Shaping a Minibinder Against a DUF1631 Protein

The target is a DUF1631 domain-containing protein from a Betaproteobacteria bacterium, and the sequence used here may be a single domain of it. Its binding site spans helices, strands and loops and is rich in arginine and lysine, with a few exposed hydrophobic side chains among them.

Target sequence: MEQQMASLQQLKLISAKRQQSVDPTQFRRFKLAGRLEDQIALAQAMLERRTYTKERVRSVRDASGMRSSVQVHTRVKPWWWVMENGKLALSIRYGSRVIALSPKSNAIECASLNDVVQALATVKAVVEAGELDAAITAVSEKVRAGFKA

The starting design is a helical minibinder of 93 residues: DLELMFAKLEELEEEGEEREDEIPEELVEELREYIEYAYEELVFGEIREALRAYRVVLELLMPPEEAEEEAEEAEEEVRRRRRRRRRRRRRRQ

Computed backbone of the complex, before any changes:
């Protein structure tokens, strides 16, 4: 039943009006999960000794003022780096800020790039389960407060 | 209105990521902060504040003349959608 391609049963049918706002918690999870997917793809490509770029469609204005769509390729910057001991440190970023993973920790130690992939997958599952909502909210509220204060 | 602004912010965020190597590092951090601020304002329905942040990001990414053109286009598009809603309400008078 759920494998039917044209079935409305594959969709959550609701009665709704267009909202002027979104659920902040869901938006933050979705945004972070998407960035985690970018990091996973980057790490996997590096394991295969290939470069990785994210393909995007960008609207640009021509000389006549008309907009058209072009395909662009954007590099993804890694959230990990090599420490002096030779191991990798991985931070989880929400925009410009690093998420506190525990009261004392803002990074994950990884022995290898394979460990980075596993750590990213774990964090993505944790984010999607809502287990980092408080940490994400804390970062997001600091961003808003910084511009309102 | 919100869907329009979310789409515009996504495009601008992506353009910023493409151009990060062309911008001084301290401005990259400012750009990221303004983009996150704009998203947070949109999540709470603050379209005017999101537009203000959107304009600041444009000014960080391109020459003033281009930034003004892009900002005015976005603001006009928002105004057009508001006028359509007002026009619908006024037809009942």
């Amino acid at each position: 039943m759920e494998q039917q391609m044209a079935s409305l049963q594959q969709l959550k049918l609701i009665s709704a009006k267009r909202q002027q706002s979104v659920d902040p918690t869901q938006f933050r999870r979705f945004k972070l999960a998407g960035r985690l997917e970018d990091q996973i793809a980057l790490a996997q490509a590096m394991l295969e000794r290939r470069t990785y770029t994210k393909e995007r469609v960008r609207s640009v204005r021509d000389a006549s003022g008309m907009r058209s769509s072009v395909q662009v390729h954007t590099r993804v910057k890694p959230w990990w780096w090599v420490m002096e001991n030779g191991k990798l440190a991985l931070s989880i970023r929400y925009g410009s800020r690093v998420i506190a993973l525990s009261p004392k920790s803002n990074a994950i130690e990884c022995a290898s790039l394979n460990d980075v992939v596993q750590a990213l997958a774990t964090v993505k599952a944790v984010v999607e389960a809502g287990e980092l909502d408080a940490a994400i909210t804390a970062v997001s509220e600091k961003v808003r407060a910084g511009f309102k204060a | 209105d919100l869907e329009l602004m979310f789409a515009k912010l996504e495009e601008l965020e992506e353009e910023g990521e493409e151009r990060e190597d062309e911008i001084p590092e301290e401005l990259v951090e400012e750009l990221r902060e303004y983009i996150e601020y704009a998203y947070e304002e949109l999540v709470f329905g603050e379209i005017r504040e999101a537009l203000r942040a959107y304009r600041v990001v444009l000014e960080l990414l391109m020459p003033p003349e281009e930034a003004e053109e892009e900002a005015e286009e976005a603001e006009e598009e928002v105004r057009r959608r508001r006028r359509r809603r007002r026009r619908r309400r006024r037809r009942r008078q």

All structures and shifts in binding described here are computational predictions, not experimental observations. Each mutant is made from, and compared with, the current lead, meaning the best design so far.

1. The first mutant combines Phe6→Leu and Phe44→His. In binder helix 1, Phe6 lies against target Val22 and Phe27; in helix 2, Phe44 lies against target Pro24 and Arg144. Predicted binding is stronger, and the mutant becomes the current lead. Leu6 keeps the Phe27 contact, binder Leu2 now covers Val22, and His44 keeps both partners. A smaller, more polar ring may suit the surroundings of Arg144, but either change could be responsible.

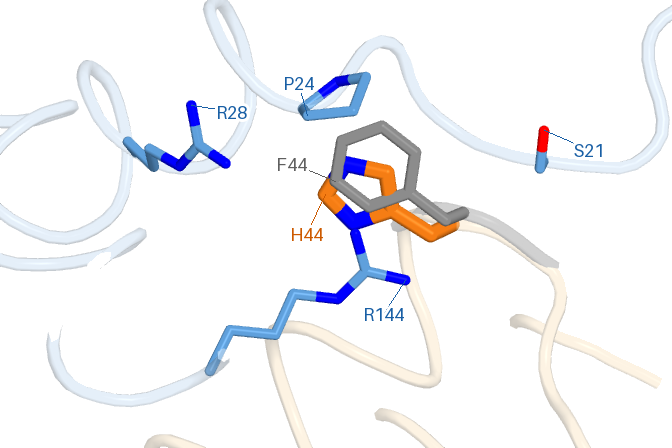
Phe44→His near target Pro24, Arg28 and Arg144, with the old side chain gray, the new one orange and target residues blue. Throughout, dashed lines are the polar contacts of just the one model drawn; a bond that most other predictions lack is treated as absent in the text.

2. Next come Glu20→Gln in helix 1 and Val43→Leu in helix 2. Glu20 forms a salt bridge with target Lys77, while Val43 touches target Val22, Pro24 and Phe27. The pair strengthens predicted binding, and both changes are carried forward. Gln20 rests against Lys77 and hydrogen-bonds to the backbone of target Arg75, while Leu43 exchanges Val22 for target Arg28. The amide's hydrogen bond, the longer reach of leucine, or both may account for the gain.

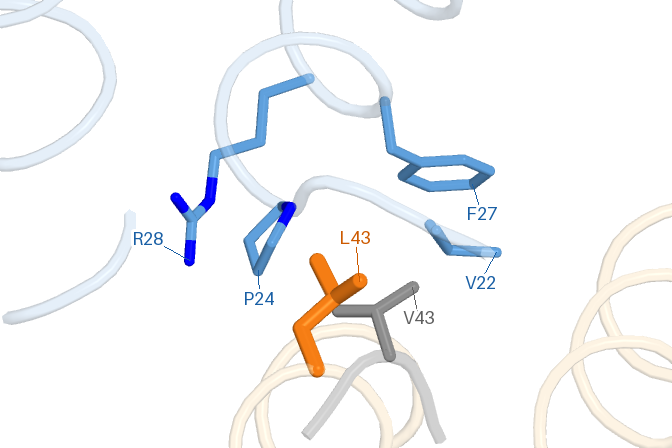
Val43→Leu among target Val22, Pro24, Phe27 and Arg28.

3. Glu17→Arg and Asp21→Ser replace helix 1 acids that pair with target Arg35 and Arg75, respectively. Predicted binding is much weaker, and the current lead stands. Arg17 puts a positive charge beside Arg35, Ser21 finds no lasting partner, and binder Gln20 loses its contacts. Charge repulsion and the lost salt bridges probably act together.

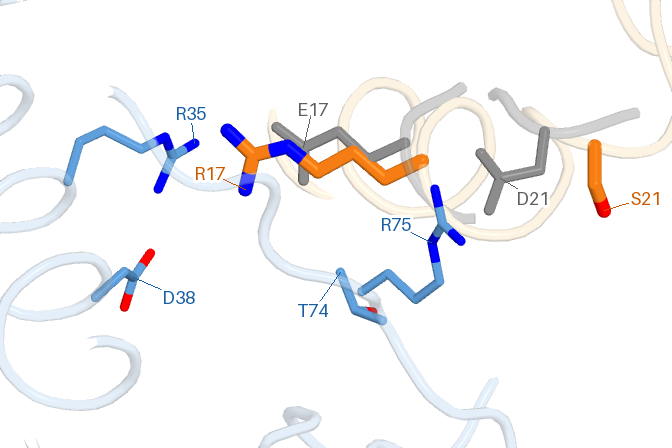
Glu17→Arg and Asp21→Ser with target Arg35, Thr74 and Arg75.

4. Glu40→Leu alters a helix 2 residue that forms a salt bridge with target Arg28, hydrogen-bonds to target Ser140 and leans on target Arg144. The mutant is set aside, as its predicted binding is weaker. Leucine still touches Ser140 and Arg144 and adds target Val143, but this packing apparently cannot repay the loss of the carboxylate's polar bonds.

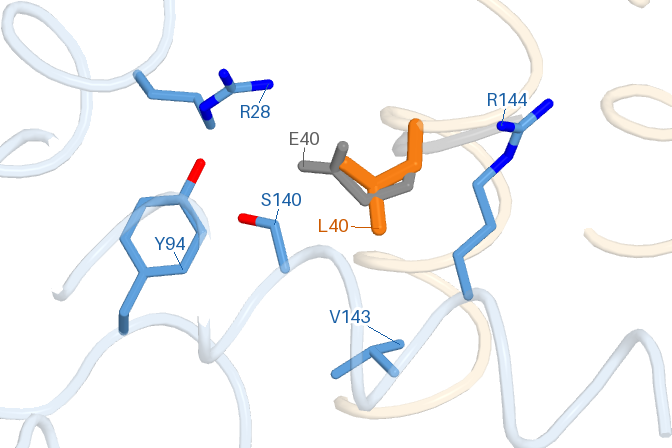
Glu40→Leu beside target Arg28, Ser140, Val143 and Arg144.

5. Glu33→Gln and Glu36→Ala both fall in helix 2. On the target, Glu33 pairs with Arg97, hydrogen-bonds to Ser96 and touches Phe147, while Glu36 pairs with Lys31 and touches Gly95 and Val143. Together the changes weaken predicted binding, so neither is kept. Gln33 retains only Phe147, and Ala36 only Val143. Lost polar bonds and reduced packing are plausible causes, though the two positions cannot be separated here.

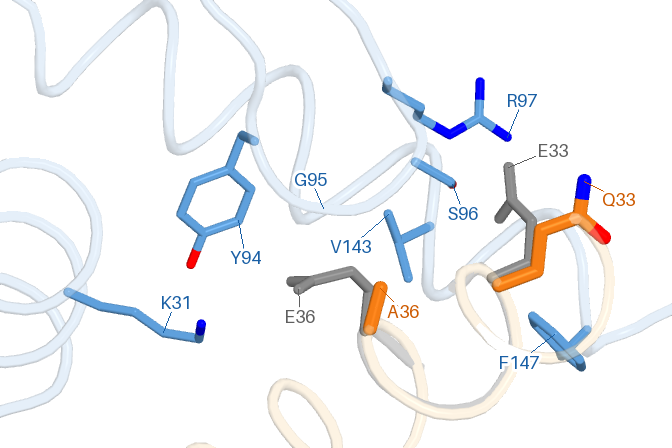
Glu33→Gln and Glu36→Ala with target Lys31, Ser96, Arg97, Val143 and Phe147.

6. Asp21→Gly changes only the binder residue that pairs with target Arg75. Predicted binding is weaker than for the current lead, which keeps its aspartate. Glycine merely grazes Arg75, and binder Gln20 leaves target Lys77 and now bonds to Arg75 through its own backbone. The salt bridge seems to matter, and flexible glycine may also loosen this part of helix 1.

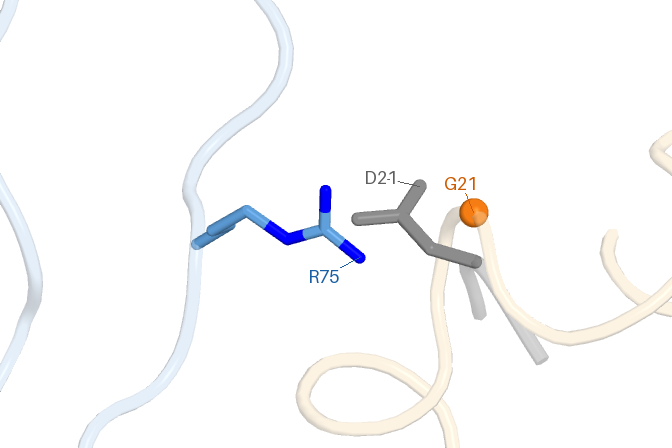
Asp21→Gly next to target Arg75.

7. Gln20→Arg is paired with His44→Pro. Gln20 contacts target Arg75 and Lys77, and His44 hydrogen-bonds to target Arg144. The result is much weaker predicted binding, and both changes are dropped. No reliable bound arrangement emerges, so contacts cannot explain the loss. In principle, arginine could be repelled by its basic neighbors, and proline, lacking a backbone NH, could distort helix 2.

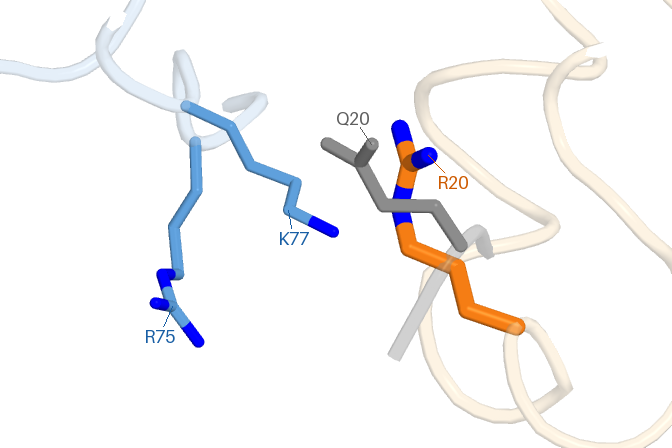
Gln20→Arg, laid onto the earlier design's pose, near target Arg75 and Lys77.

8. Glu15→Asn puts a neutral amide in place of a helix 1 acid paired with target Arg58. Predicted binding is essentially unchanged, and the current lead is retained. Asn15 hydrogen-bonds to Arg58 and lies against it, which probably compensates for the salt bridge.

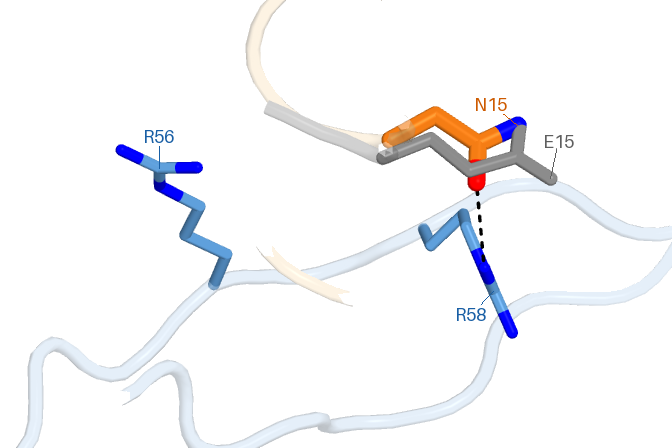
Glu15→Asn with target Arg56 and Arg58.

9. Tyr39→Trp and His44→Tyr enlarge two rings on helix 2. Tyr39 sits against target Phe27 and Lys31, and His44 bonds to target Arg144. Predicted binding becomes much weaker, and neither change is adopted. Trp39 loses Phe27, while Tyr44 touches target Pro24 and hydrogen-bonds to target Arg28 instead of Arg144. Binder Glu15 and Glu17 also lose their salt bridges, suggesting that the added bulk shifts how the binder sits.

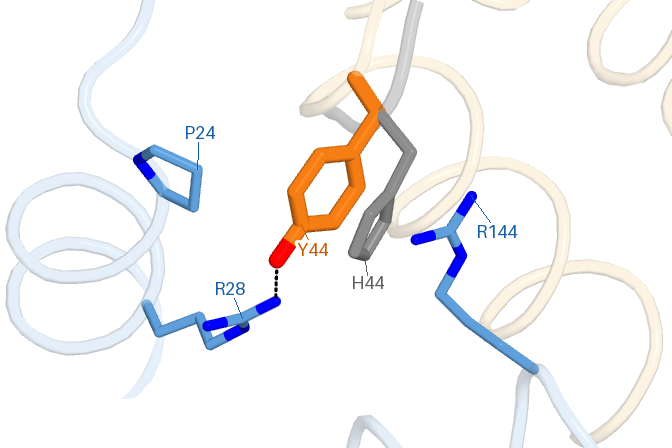
His44→Tyr among target Pro24, Arg28 and Arg144.

10. Leu6→Phe restores a starting residue, alongside Gln20→Ala. Leu6 touches target Val22 and Phe27, and Gln20 engages target Lys77 and the Arg75 backbone. With weaker predicted binding, this mutant does not replace the current lead. Phe6 keeps the same partners, although binder Leu2 loses Val22 and binder Glu17 loses its salt bridge. Ala20 lacks the hydrogen bond and scarcely reaches Lys77. Either the missing amide or the larger ring could be at fault.

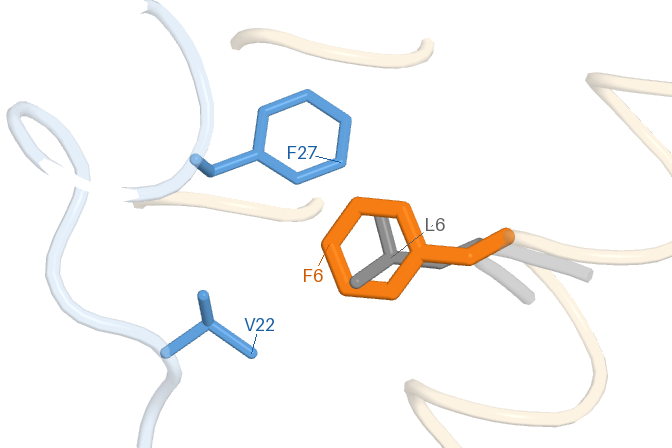
Leu6→Phe beside target Val22 and Phe27.

11. Glu14→Val in helix 1 accompanies Glu36→Lys in helix 2. These glutamates form salt bridges with target Arg56 and Lys31, respectively. Predicted binding is far weaker, and the mutant is discarded. The binder cannot be placed with confidence, so its new contacts are unknown. Removing one negative charge and reversing another probably suits this basic surface poorly.

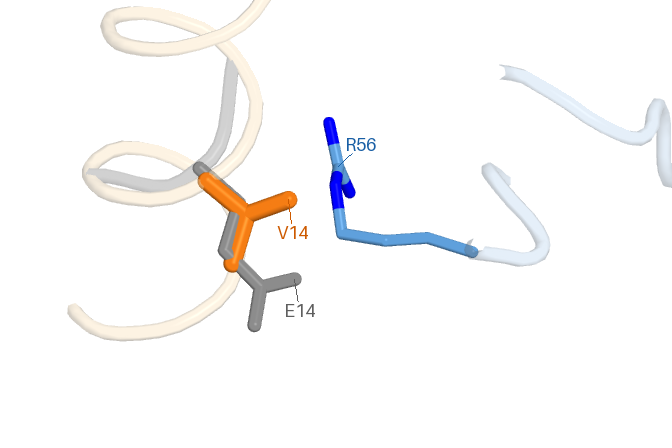
Glu14→Val, superimposed on the earlier design's pose, next to target Arg56.

12. Glu36→Val, made alone, replaces the acid that pairs with target Lys31 and touches target Gly95 and Val143. Predicted binding is stronger, giving a new current lead. Val36 nestles against target Tyr94 and Val143, while binder Tyr39 gains a hydrogen bond to Lys31. A branched hydrophobic side chain appears to suit this patch, with the tyrosine perhaps offsetting the lost salt bridge.

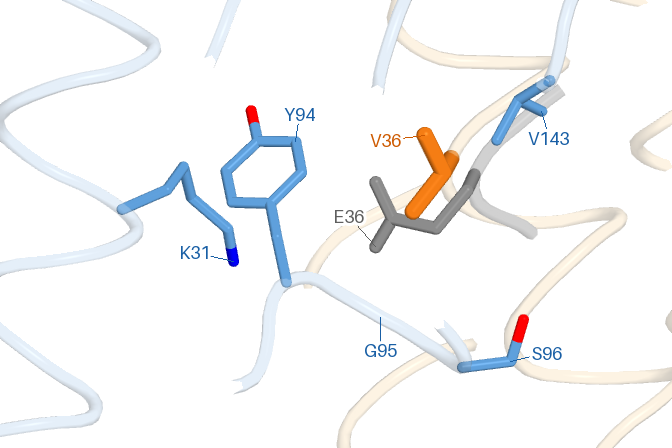
Glu36→Val with target Lys31, Tyr94, Gly95 and Val143.

13. Glu40→Ser shortens the binder side chain that bonds to target Arg28 and Ser140. Much weaker predicted binding follows, so Glu40 stays. There is no dependable model of the complex to inspect, but serine is uncharged and probably too short to link these partners. Taken with the leucine mutant, this suggests that the position needs both reach and charge.

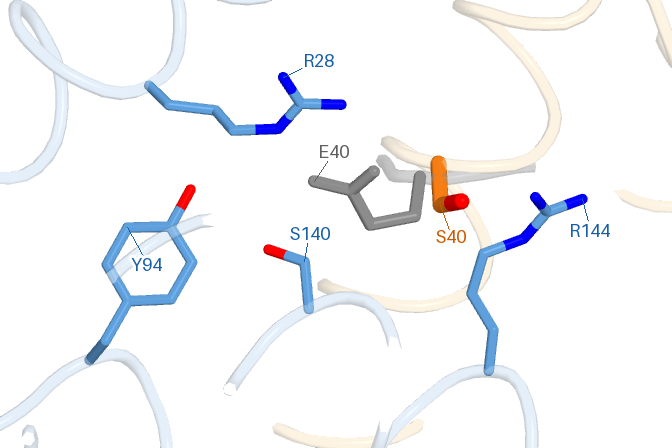
Glu40→Ser, laid onto the earlier design's pose, with target Arg28, Ser140 and Arg144.

14. Glu41→Ser makes the same exchange one residue along, where the acid pairs with target Arg144 and Lys148. Predicted binding stays about the same, and the change is not kept. Ser41 makes no persistent contact, but binder Glu46 takes over both salt bridges, which likely cushions the loss.

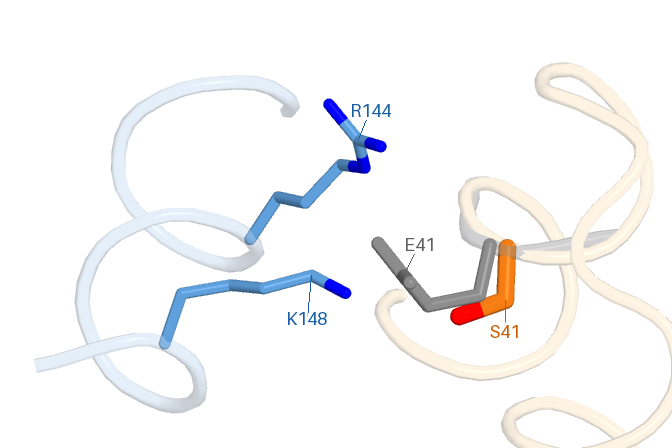
Glu41→Ser near target Arg144 and Lys148.

15. Leu2→Gln in helix 1 is combined with Arg89→Glu in helix 4. Leu2 touches target Val22, whereas Arg89 has no stable partner on the target. Predicted binding hardly moves, and the current lead stands. Gln2 still touches Val22 and adds a hydrogen bond to its backbone, Glu89 remains unengaged, and binder Glu69 pairs with target Arg61. These added bonds may be too exposed to water to contribute much.

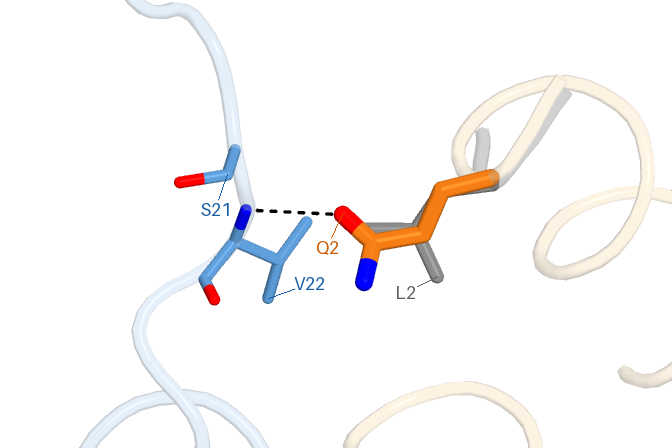
Leu2→Gln beside target Ser21 and Val22.

The best design is mutant 12, which carries Phe6→Leu, Glu20→Gln, Glu36→Val, Val43→Leu and Phe44→His. Its interface is modelled with confidence, and its predicted binding is much stronger than that of the starting design.

Final sequence: DLELMLAKLEELEEEGEERQDEIPEELVEELREYIVYAYEELLHGEIREALRAYRVVLELLMPPEEAEEEAEEAEEEVRRRRRRRRRRRRRRQ

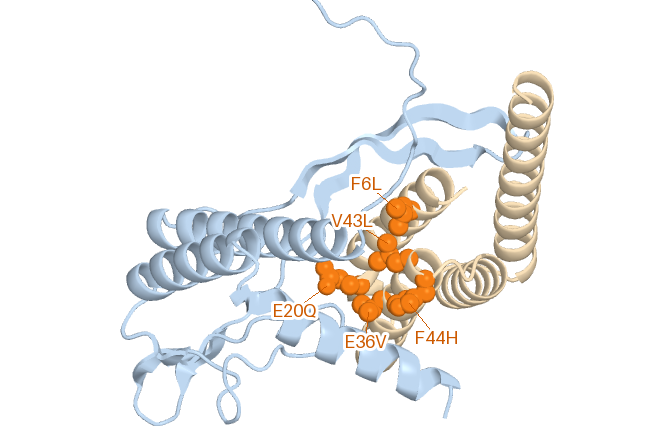
The whole final complex, with the target pale blue, the binder pale orange and side chains that differ from the start as orange spheres.

The predictions favor a binder that meets this basic site with well-placed acids. The clearest cases are binder Glu40, facing target Arg28 and Ser140, and binder Asp21, facing target Arg75. Binder Glu14, Glu17 and Glu33 also look useful, though each is tested only alongside another change. The acids at binder positions 15 and 41 can each give way to a neutral polar residue.

Between the charges, the predictions favor moderately sized hydrophobic side chains, notably binder Val36 against target Tyr94 and Val143. Paired changes also support binder Leu6, Tyr39 and Leu43 around target Phe27, and hydrogen bonds from binder Gln20 and His44 to the target's Arg75 backbone and Arg144. The features to avoid are loss of the acid at binder position 21 or 40 and, more tentatively, positive charge at 17, 20 or 36, proline at 44, and larger rings at 39 and 44 together.